# Mutating an antibody Fv against a Pantoea MafI family immunity protein

A helical tyrosine near the target's C-terminus sits at the center of this site, with both antibody chains packed against it. The target is a MafI family immunity protein from Pantoea, possibly just one domain of it. Every structure and binding effect described here is computed, and none has been measured.

Target sequence: MDINDEIREFGEGLKDRLEPSLVDFALGYLGFSENVVAFETLCDHIADHDVVISKGEYTQVLKIVNDLGLEIDSRYTYINPEK

Starting Fv: VH: DVQLQESGPSLVKPSQTLSLTCSVTGDSITRDPWSWIRKFPGNRLEYMGFVKKGGKTYYNPSLKSRISITRDTSKNQYYLDLNSVTTEDTATYYCANLDKGYWGQGTLVTVSA VL: DIVLTQSPATLSVTPGNSVSLSCRASQSVEVLVHWYQQKSHESPRLLIKYATTLMSGIPSRFSGSGSGTDFTLSINSVETEDFGMYFCQQLFEKPFTFGGGTKLEIK

Computed backbone of the complex, before any changes:
Amino acid sequence: MDINDEIREFGEGLKDRLEPSLVDFALGYLGFSENVVAFETLCDHIADHDVVISKGEYTQVLKIVNDLGLEIDSRYTYINPEK
Amino acid sequence: DVQLQESGPSLVKPSQTLSLTCSVTGDSITRDPWSWIRKFPGNRLEYMGFVKKGGKTYYNPSLKSRISITRDTSKNQYYLDLNSVTTEDTATYYCANLDKGYWGQGTLVTVSA
Amino acid sequence: DIVLTQSPATLSVTPGNSVSLSCRASQSVEVLVHWYQQKSHESPRLLIKYATTLMSGIPSRFSGSGSGTDFTLSINSVETEDFGMYFCQQLFEKPFTFGGGTKLEIK
């Protein structure tokens, strides 16, 4: 699965918890070959809207971070699941 | 050059509220999460919670009914209130930014009658 | 809560020798582990973030490795300034729990 498909799959899975227009806005960057911006925008929306994500979804986040060659930082550390 | 400094009383009576201030210089507290951590006698560290962008918070469930973390971005300070303390709350309290590795010097708070 | 088990509890070493400190998580935490050094009457000092990333200003004799449940902090050629407590912390799941620590002491 290419990285744009990974980002789209992750983003589409959030639409039951995050306003679909916010997801579509972020995913729109994929059409401009801006996959880092698309993914970072999704993560910012999760944080800003207090979206609860599962351990499996957080594993998707970490895989995408790695596949994009991004460094792990507070953007990703604080959207993690809670017990 | 970033510095964090905890301040507040070093002695608190049981059943009272423990209140601490973290003063941050050299970086703004507005965007990053900023944490409180405590270290008990015997070297056990406990993560207490954070405050982040928008004033939003996370509290460790072990403390949730007793803890409040707030901030004042105009003073670049954030605060810990821990209600209804007992002698078991005696610890060194730290403010921190975990991702950047910033820690205050710590302040020992003793809870004693 | 995720439990981090550090071993050994105490590690005695002659300066110049190399050591490895273990941190084991009760479930996978991916690479989301920080390592700290804490000397008496000081605050924790972040050595390694996210399992392997050496913080600026930390001597290169420190390194981190591991993922999932097993993590190691390695100190190549221990110096006298390295003695003190070492803690690991997981950042995979809130609350961000700490290990019980390993005391590194002079043999």

Numbering is sequential along each chain. Antibody residues are labeled heavy or light, and all others belong to the target.

That central tyrosine is Tyr78, initially contacted by heavy Pro33, heavy Phe50 and light Phe96. Light CDR-L3 runs along the following tail, Asn80 to Lys83. CDR-L1 and CDR-L3 cover a helical patch around Tyr58 and Leu62, while heavy CDR-H2 faces the acidic Asp48 and Asp50. Each trial is compared with the current lead, beginning with the starting Fv.

## Trial 1: heavy D99G + light F92I

Heavy D99G + light F92I ranks far lower, and no reliable complex is predicted. In the current lead, heavy Asp99 of CDR-H3 rests against Asp73 and Ser74. Light Phe92 of CDR-L3 packs against Tyr58 and Leu62, and its backbone hydrogen-bonds to Asn80. Glycine removes one side chain and isoleucine replaces a flat ring with a shorter branch, so either could cost packing.

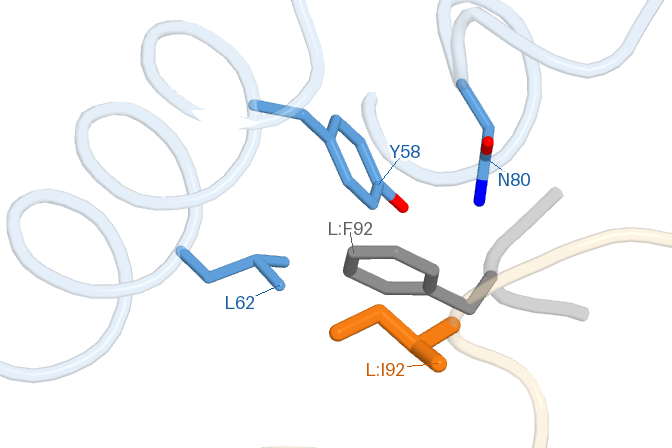
Light F92I near target Tyr58, Leu62 and Asn80, with the old side chain gray, the new one orange and target residues blue. Here and below, any dashes link polar atoms that lie close in one sampled model; the text follows the consensus of the predictions, so the two can differ.

## Trial 2: heavy D99N + light Y50W

Predicted affinity is higher with heavy D99N + light Y50W, which becomes the current lead. Heavy Asn99 shifts from Asp73 and Ser74 to pack against and hydrogen-bond with Thr77. Removing a negative charge beside Asp73 plausibly helps.

In CDR-L2, light Tyr50 lay against Ile72 and Asp73 and hydrogen-bonded to Thr77. The larger tryptophan covers Ile72 and Thr77 and bonds to the Ile72 backbone. Heavy Asp32 gains a hydrogen bond to Ser74, while heavy Lys53 loses its Asp48 salt bridge. The credit could belong to either mutation.

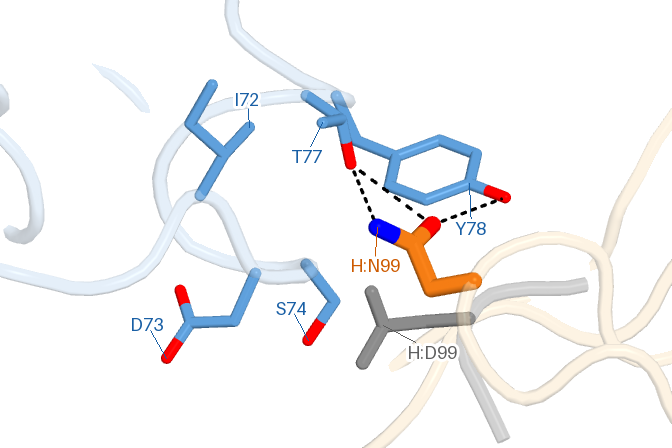
Heavy D99N with target Ile72, Asp73, Ser74, Thr77 and Tyr78.

## Trial 3: heavy F50Y + K52Q

Heavy F50Y + K52Q is predicted to be tolerated, ranking about level, and the current lead stays. Both positions are in CDR-H2. Heavy Tyr50 only grazes Tyr78, where phenylalanine packed against it. Heavy Gln52 gives up the lysine's faint contacts with Ala47 and Tyr78. The heavy Lys53 salt bridge to Asp48 returns as light Lys94 loses a hydrogen bond to Asn80, so gains and losses may cancel.

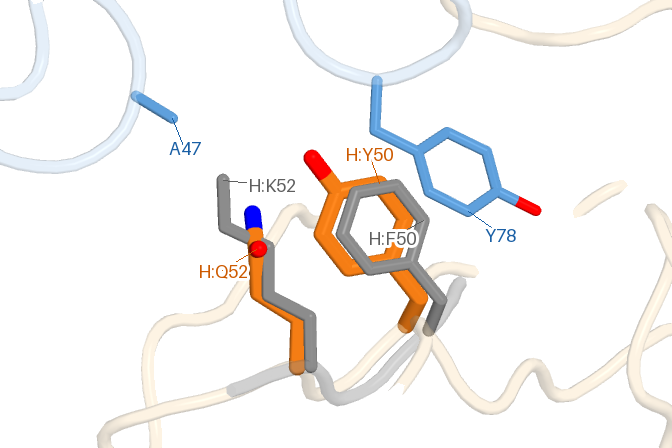
Heavy K52Q and F50Y with target Ala47 and Tyr78.

## Trial 4: heavy D32S + light F92P

The calculation strongly disfavors heavy D32S + light F92P and finds no dependable binding mode. Serine in CDR-H1 may be too short to keep the heavy Asp32 bond to Ser74. Proline removes the light Phe92 ring from Lys55, Tyr58 and Leu62, and also constrains a backbone that bonds to Asn80.

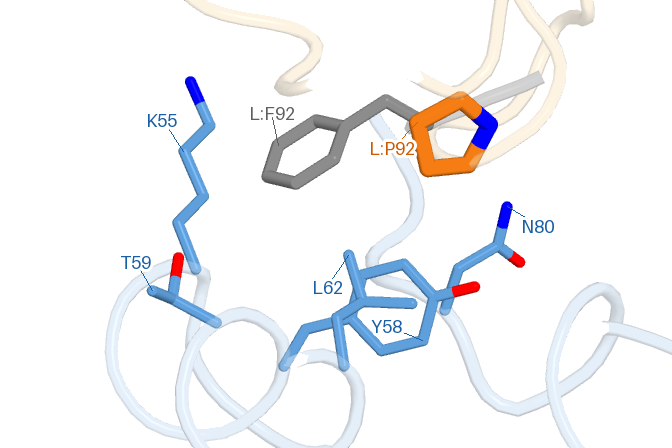
Light F92P, laid onto the earlier design's pose, with target Lys55, Tyr58, Thr59, Leu62 and Asn80.

## Trial 5: light Q27N + W50Y

Light Q27N + W50Y ranks lower. Light Gln27 in CDR-L1 hydrogen-bonds to Lys55, and the shorter asparagine makes no lasting contact. Light Tyr50 still covers Ile72 and Thr77 but lacks the tryptophan's bond to the Ile72 backbone, and heavy Asn99 stops packing against Thr77. Reach may matter at both positions, and both are left as they were.

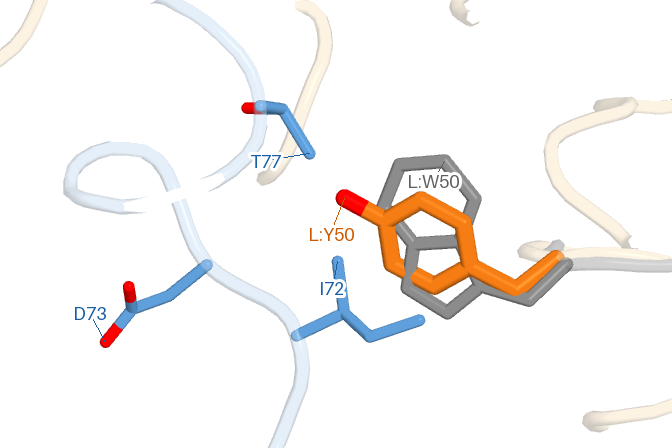
Light W50Y with target Ile72, Asp73 and Thr77.

## Trial 6: heavy K56R + N99V

Heavy K56R + N99V is predicted to be advantageous and takes over as the current lead. Heavy Val99 trades the Thr77 hydrogen bond for packing across Asp73, Thr77 and Tyr78, suggesting that this spot suits a compact nonpolar group.

In CDR-H2, heavy Arg56 keeps the lysine's Asp50 salt bridge and Asp48 backbone bond, drops the bond to the Ala47 backbone and adds packing against Asp50. Heavy Lys52 also forms a salt bridge with Asp50, and light Glu93 regains contact with Lys83.

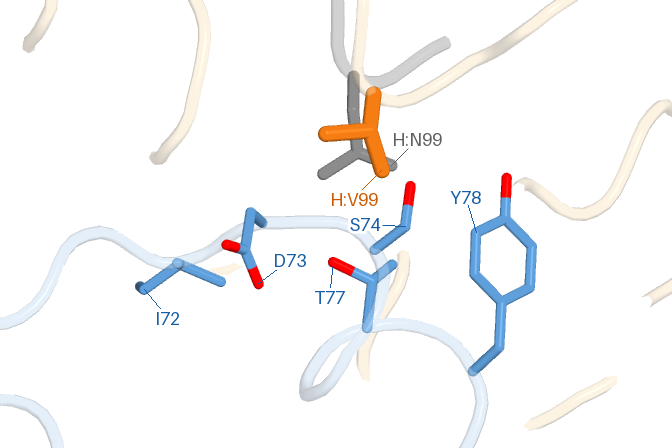
Heavy N99V with target Ile72, Asp73, Ser74, Thr77 and Tyr78.

## Trial 7: heavy V99N + light L32V

With heavy V99N + light L32V, predicted affinity is lower. Heavy Asn99 recovers the Thr77 hydrogen bond but leaves Tyr78. In CDR-L1, light Leu32 spans Tyr58, Leu62 and Ile72, whereas valine reaches only Leu62. Light Trp50 shifts toward Leu62, and light Lys49 replaces it in bonding to the Ile72 backbone. Thinner nonpolar packing is a likely cause, at either mutated position.

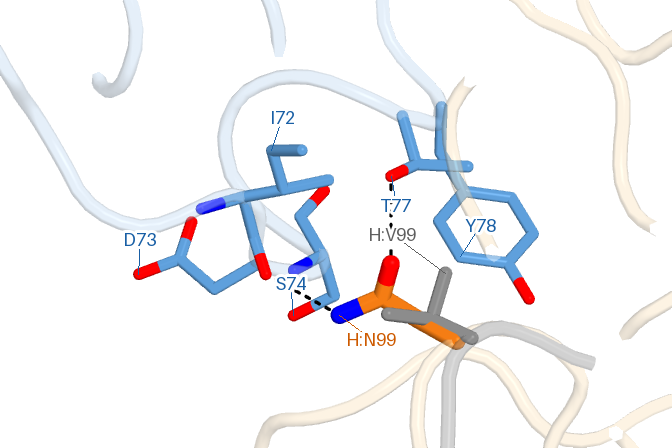
Heavy V99N with target Ile72, Asp73, Ser74, Thr77 and Tyr78.

## Trial 8: heavy F50W + light F92D

Heavy F50W + light F92D is predicted to be very damaging, leaving the complex without a trustworthy model. Tryptophan may crowd Tyr78 where heavy Phe50 fits. Aspartate puts a charge where the light Phe92 ring meets Tyr58 and Leu62, probably a poor exchange even with Lys55 nearby.

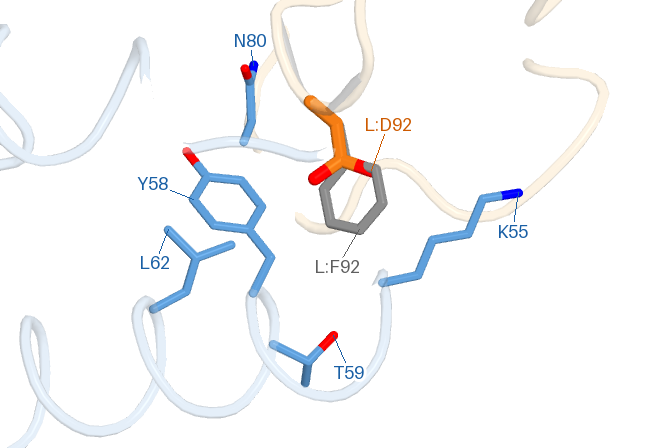
Light F92D, laid onto the earlier design's pose, with target Lys55, Tyr58, Thr59, Leu62 and Asn80.

## Trial 9: heavy D32Q + light F92V

Heavy D32Q + light F92V ranks far lower, and the Fv cannot be placed with confidence. Glutamine changes the length and charge of the group bonding to Ser74. Valine is nonpolar but probably too small to span Lys55, Tyr58 and Leu62. Every nonaromatic replacement of light Phe92 so far accompanies a large drop, though always beside a second mutation.

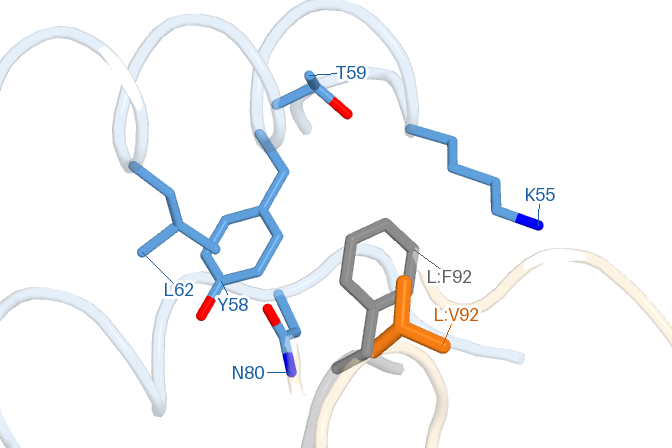
Light F92V with target Lys55, Tyr58, Thr59, Leu62 and Asn80.

## Trial 10: heavy Y58F + light F92Y

The calculation disfavors heavy Y58F + light F92Y. Heavy Phe58 in CDR-H2 packs against Glu82 as the tyrosine did. Light Tyr92 keeps Lys55, target Tyr58 and the backbone bond to Asn80, but loses Leu62, which may be a poor neighbor for a hydroxyl. Heavy Asp32 also lets go of Ser74, and heavy Val99 of Tyr78. The milder drop fits a preference for an aromatic ring at light 92.

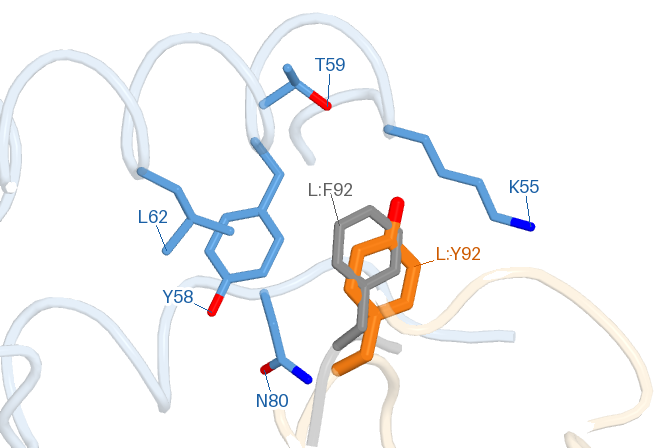
Light F92Y with target Lys55, Tyr58, Thr59, Leu62 and Asn80.

## Trial 11: heavy V99L + light K94R

Heavy V99L + light K94R is predicted to be very harmful and yields no convincing pose. Light Lys94 in CDR-L3 hydrogen-bonds to Asn80 and the Tyr78 and Asn80 backbones, packs against Asn80 and Glu82, and pairs its own backbone with Pro81 and Lys83. Arginine keeps the charge, but its broad tip may not fit this network. Leucine could likewise overfill the space heavy Val99 occupies.

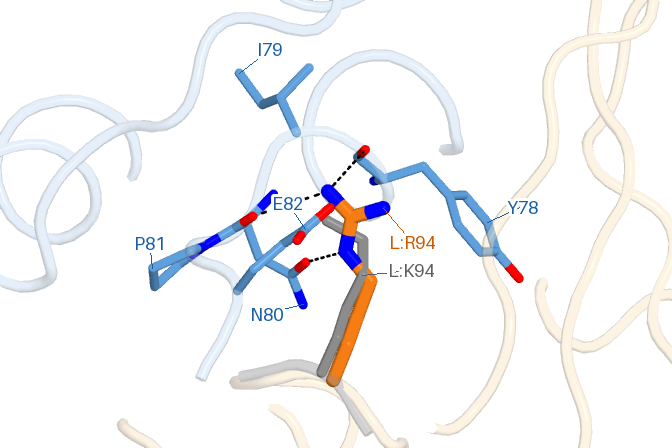
Light K94R with target Tyr78, Ile79, Asn80, Pro81 and Glu82.

## Trial 12: heavy V99E + light K94M

Predicted affinity is much lower for heavy V99E + light K94M. Methionine resembles lysine in shape but lacks its hydrogen-bonding amine, and light Met94 only brushes Tyr78, Asn80 and Lys83. Heavy Glu99 bonds to Thr77 and packs against Tyr78, but brings negative charge back near Asp73. The heavy Asp32 bond to Ser74 and the heavy Lys52 salt bridge disappear too.

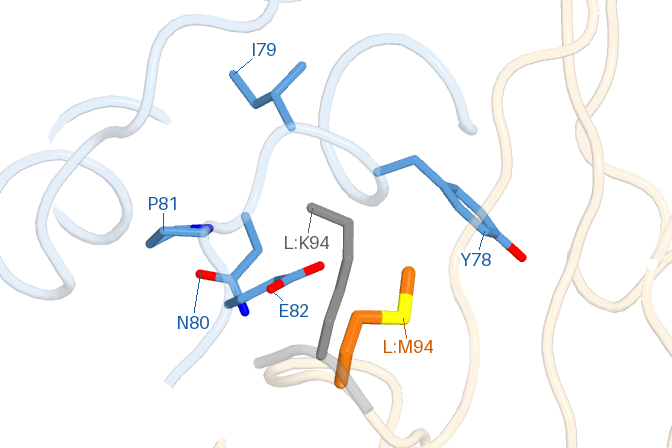
Light K94M with target Tyr78, Ile79, Asn80, Pro81 and Glu82.

## Trial 13: light L91Y + K94Y

Light L91Y + K94Y ranks far lower, with no credible bound arrangement. Light Leu91 packs against Thr77 and bonds to Asn80 through its backbone, while light Lys94 holds the tail. Bulky rings at these CDR-L3 positions may keep the loop from approaching closely, and tyrosine lacks the lysine's amine.

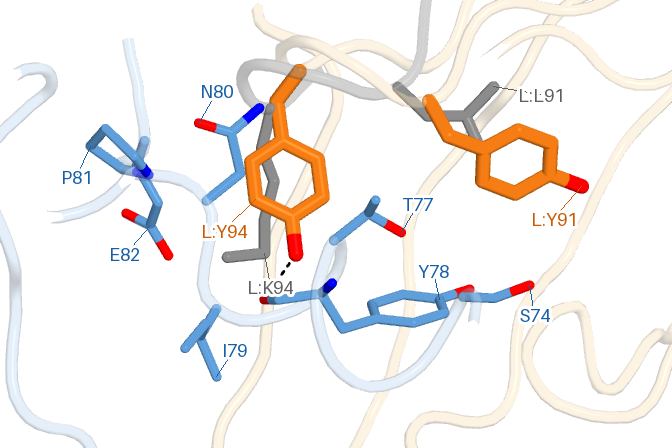
Light K94Y and L91Y with target Ser74, Thr77, Tyr78, Ile79, Asn80, Pro81 and Glu82.

## Trial 14: heavy K53N + light K94V

Heavy K53N + light K94V is strongly disfavored by the calculation. Heavy Lys53 in CDR-H2 only skims Asp48, so the asparagine's lack of contact probably costs little. Light Val94 retains just the packing against Glu82, with the hydrogen bonds to the tail gone. Heavy Lys52, Tyr58 and Val99 also lose contacts, which suggests that light Lys94 steadies the wider interface.

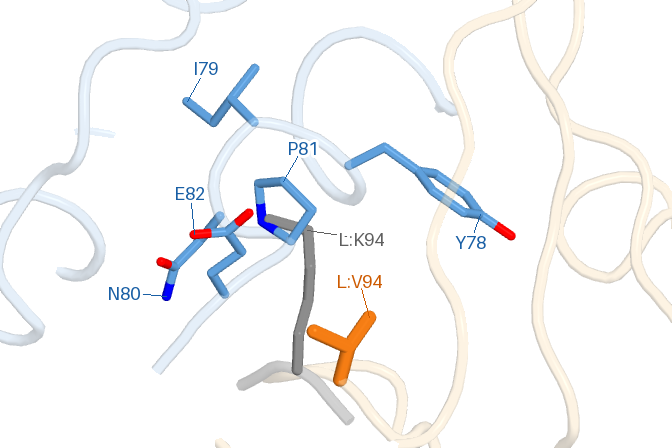
Light K94V with target Tyr78, Ile79, Asn80, Pro81 and Glu82.

## Trial 15: heavy P33V + light F96M

Heavy P33V + light F96M ranks far higher and is the new current lead. Heavy Val33 in CDR-H1 packs against Tyr78, as proline did. Light Met96 in CDR-L3 keeps the phenylalanine's contact with Tyr78 but not with Asn80. Light Leu32 also loses Ile72, and light Phe92 its backbone bond to Asn80.

These contacts do not explain the gain. A flexible methionine or a proline-free loop might settle better around Tyr78, but neither mutation is tested alone.

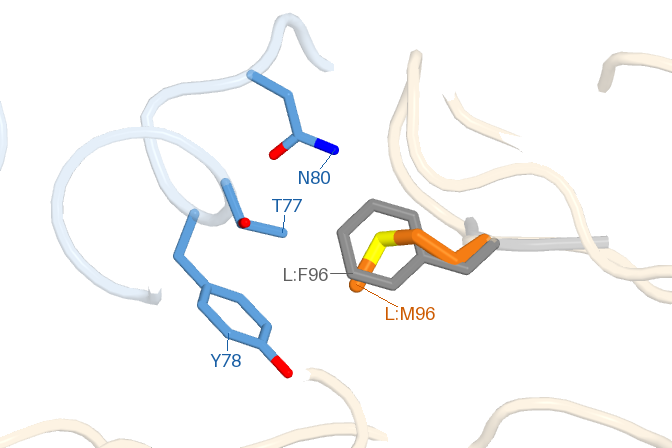
Light F96M with target Thr77, Tyr78 and Asn80.

## Trial 16: heavy S35T + light L91I

Heavy S35T + light L91I is predicted to be harmful. Heavy Thr35 in CDR-H1 stays at the fringe of Tyr78, like the serine. Light Ile91 keeps the backbone bond to Asn80 but loses leucine's packing against Thr77, perhaps because it branches closer to the backbone.

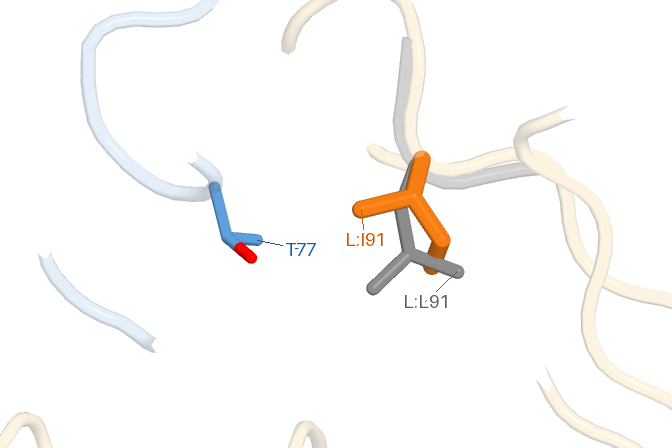
Light L91I with target Thr77.

## Trial 17: heavy K52L + R56N

Predicted affinity is essentially unchanged by heavy K52L + R56N, and the pair is not carried forward. Heavy Leu52 packs against Ala47 instead of bonding to its backbone. Heavy Asn56 hydrogen-bonds to Asp50 and the Ala47 and Asp48 backbones. Both salt bridges to Asp50 vanish, so neutral contacts apparently serve about as well here.

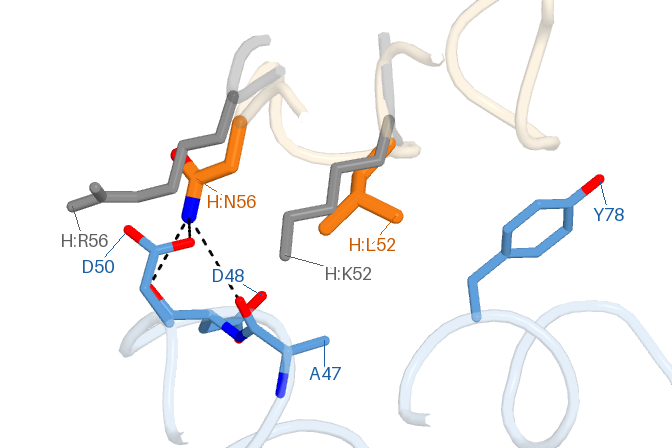
Heavy R56N and K52L with target Ala47, Asp48, Asp50 and Tyr78.

## The resulting design

The best design overall comes from trial 15 and carries heavy P33V + K56R + D99V and light Y50W + F96M. It ranks far higher than the starting Fv, and its interface is modelled with confidence.

Final Fv: VH: DVQLQESGPSLVKPSQTLSLTCSVTGDSITRDVWSWIRKFPGNRLEYMGFVKKGGRTYYNPSLKSRISITRDTSKNQYYLDLNSVTTEDTATYYCANLVKGYWGQGTLVTVSA VL: DIVLTQSPATLSVTPGNSVSLSCRASQSVEVLVHWYQQKSHESPRLLIKWATTLMSGIPSRFSGSGSGTDFTLSINSVETEDFGMYFCQQLFEKPMTFGGGTKLEIK

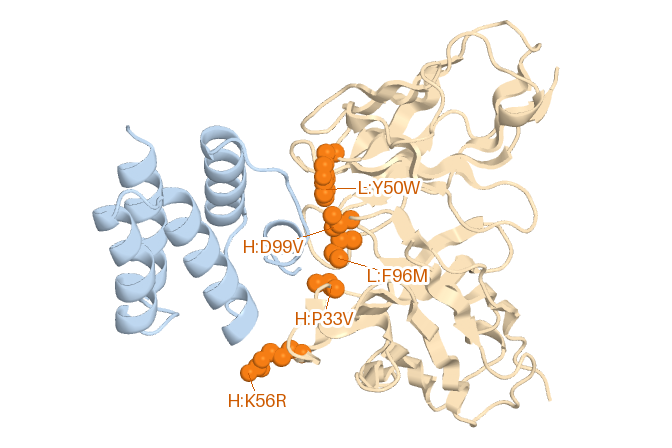
The whole final complex, with the target pale blue, the Fv pale orange and side chains that differ from the start as orange spheres.

## What this target wants from a binder

Because mutations come in pairs, these preferences are inferences. Around Tyr78, the predictions favor moderately sized nonpolar side chains: valine at heavy 33 and 99, methionine at light 96 and phenylalanine at heavy 50, where tyrosine also appears tolerated.

Along the tail, they favor lysine at light 94, whose amine can bond to Asn80 and nearby backbone. Over Tyr58 and Leu62 they favor light Phe92 and Leu32, and beside Ile72 and Thr77, light Trp50 and Leu91. Light Gln27 and Glu93 supply polar contacts to Lys55, as heavy Asp32 does to Ser74. Near Asp48 and Asp50, basic residues at heavy 52 and 56 rank about level with the neutral leucine and asparagine pair.

The predictions argue most against replacing light Lys94, even with arginine, or removing the aromatic ring at light 92. More tentatively, they disfavor shortening light 27 or 32 and placing an acid or a longer side chain at heavy 99.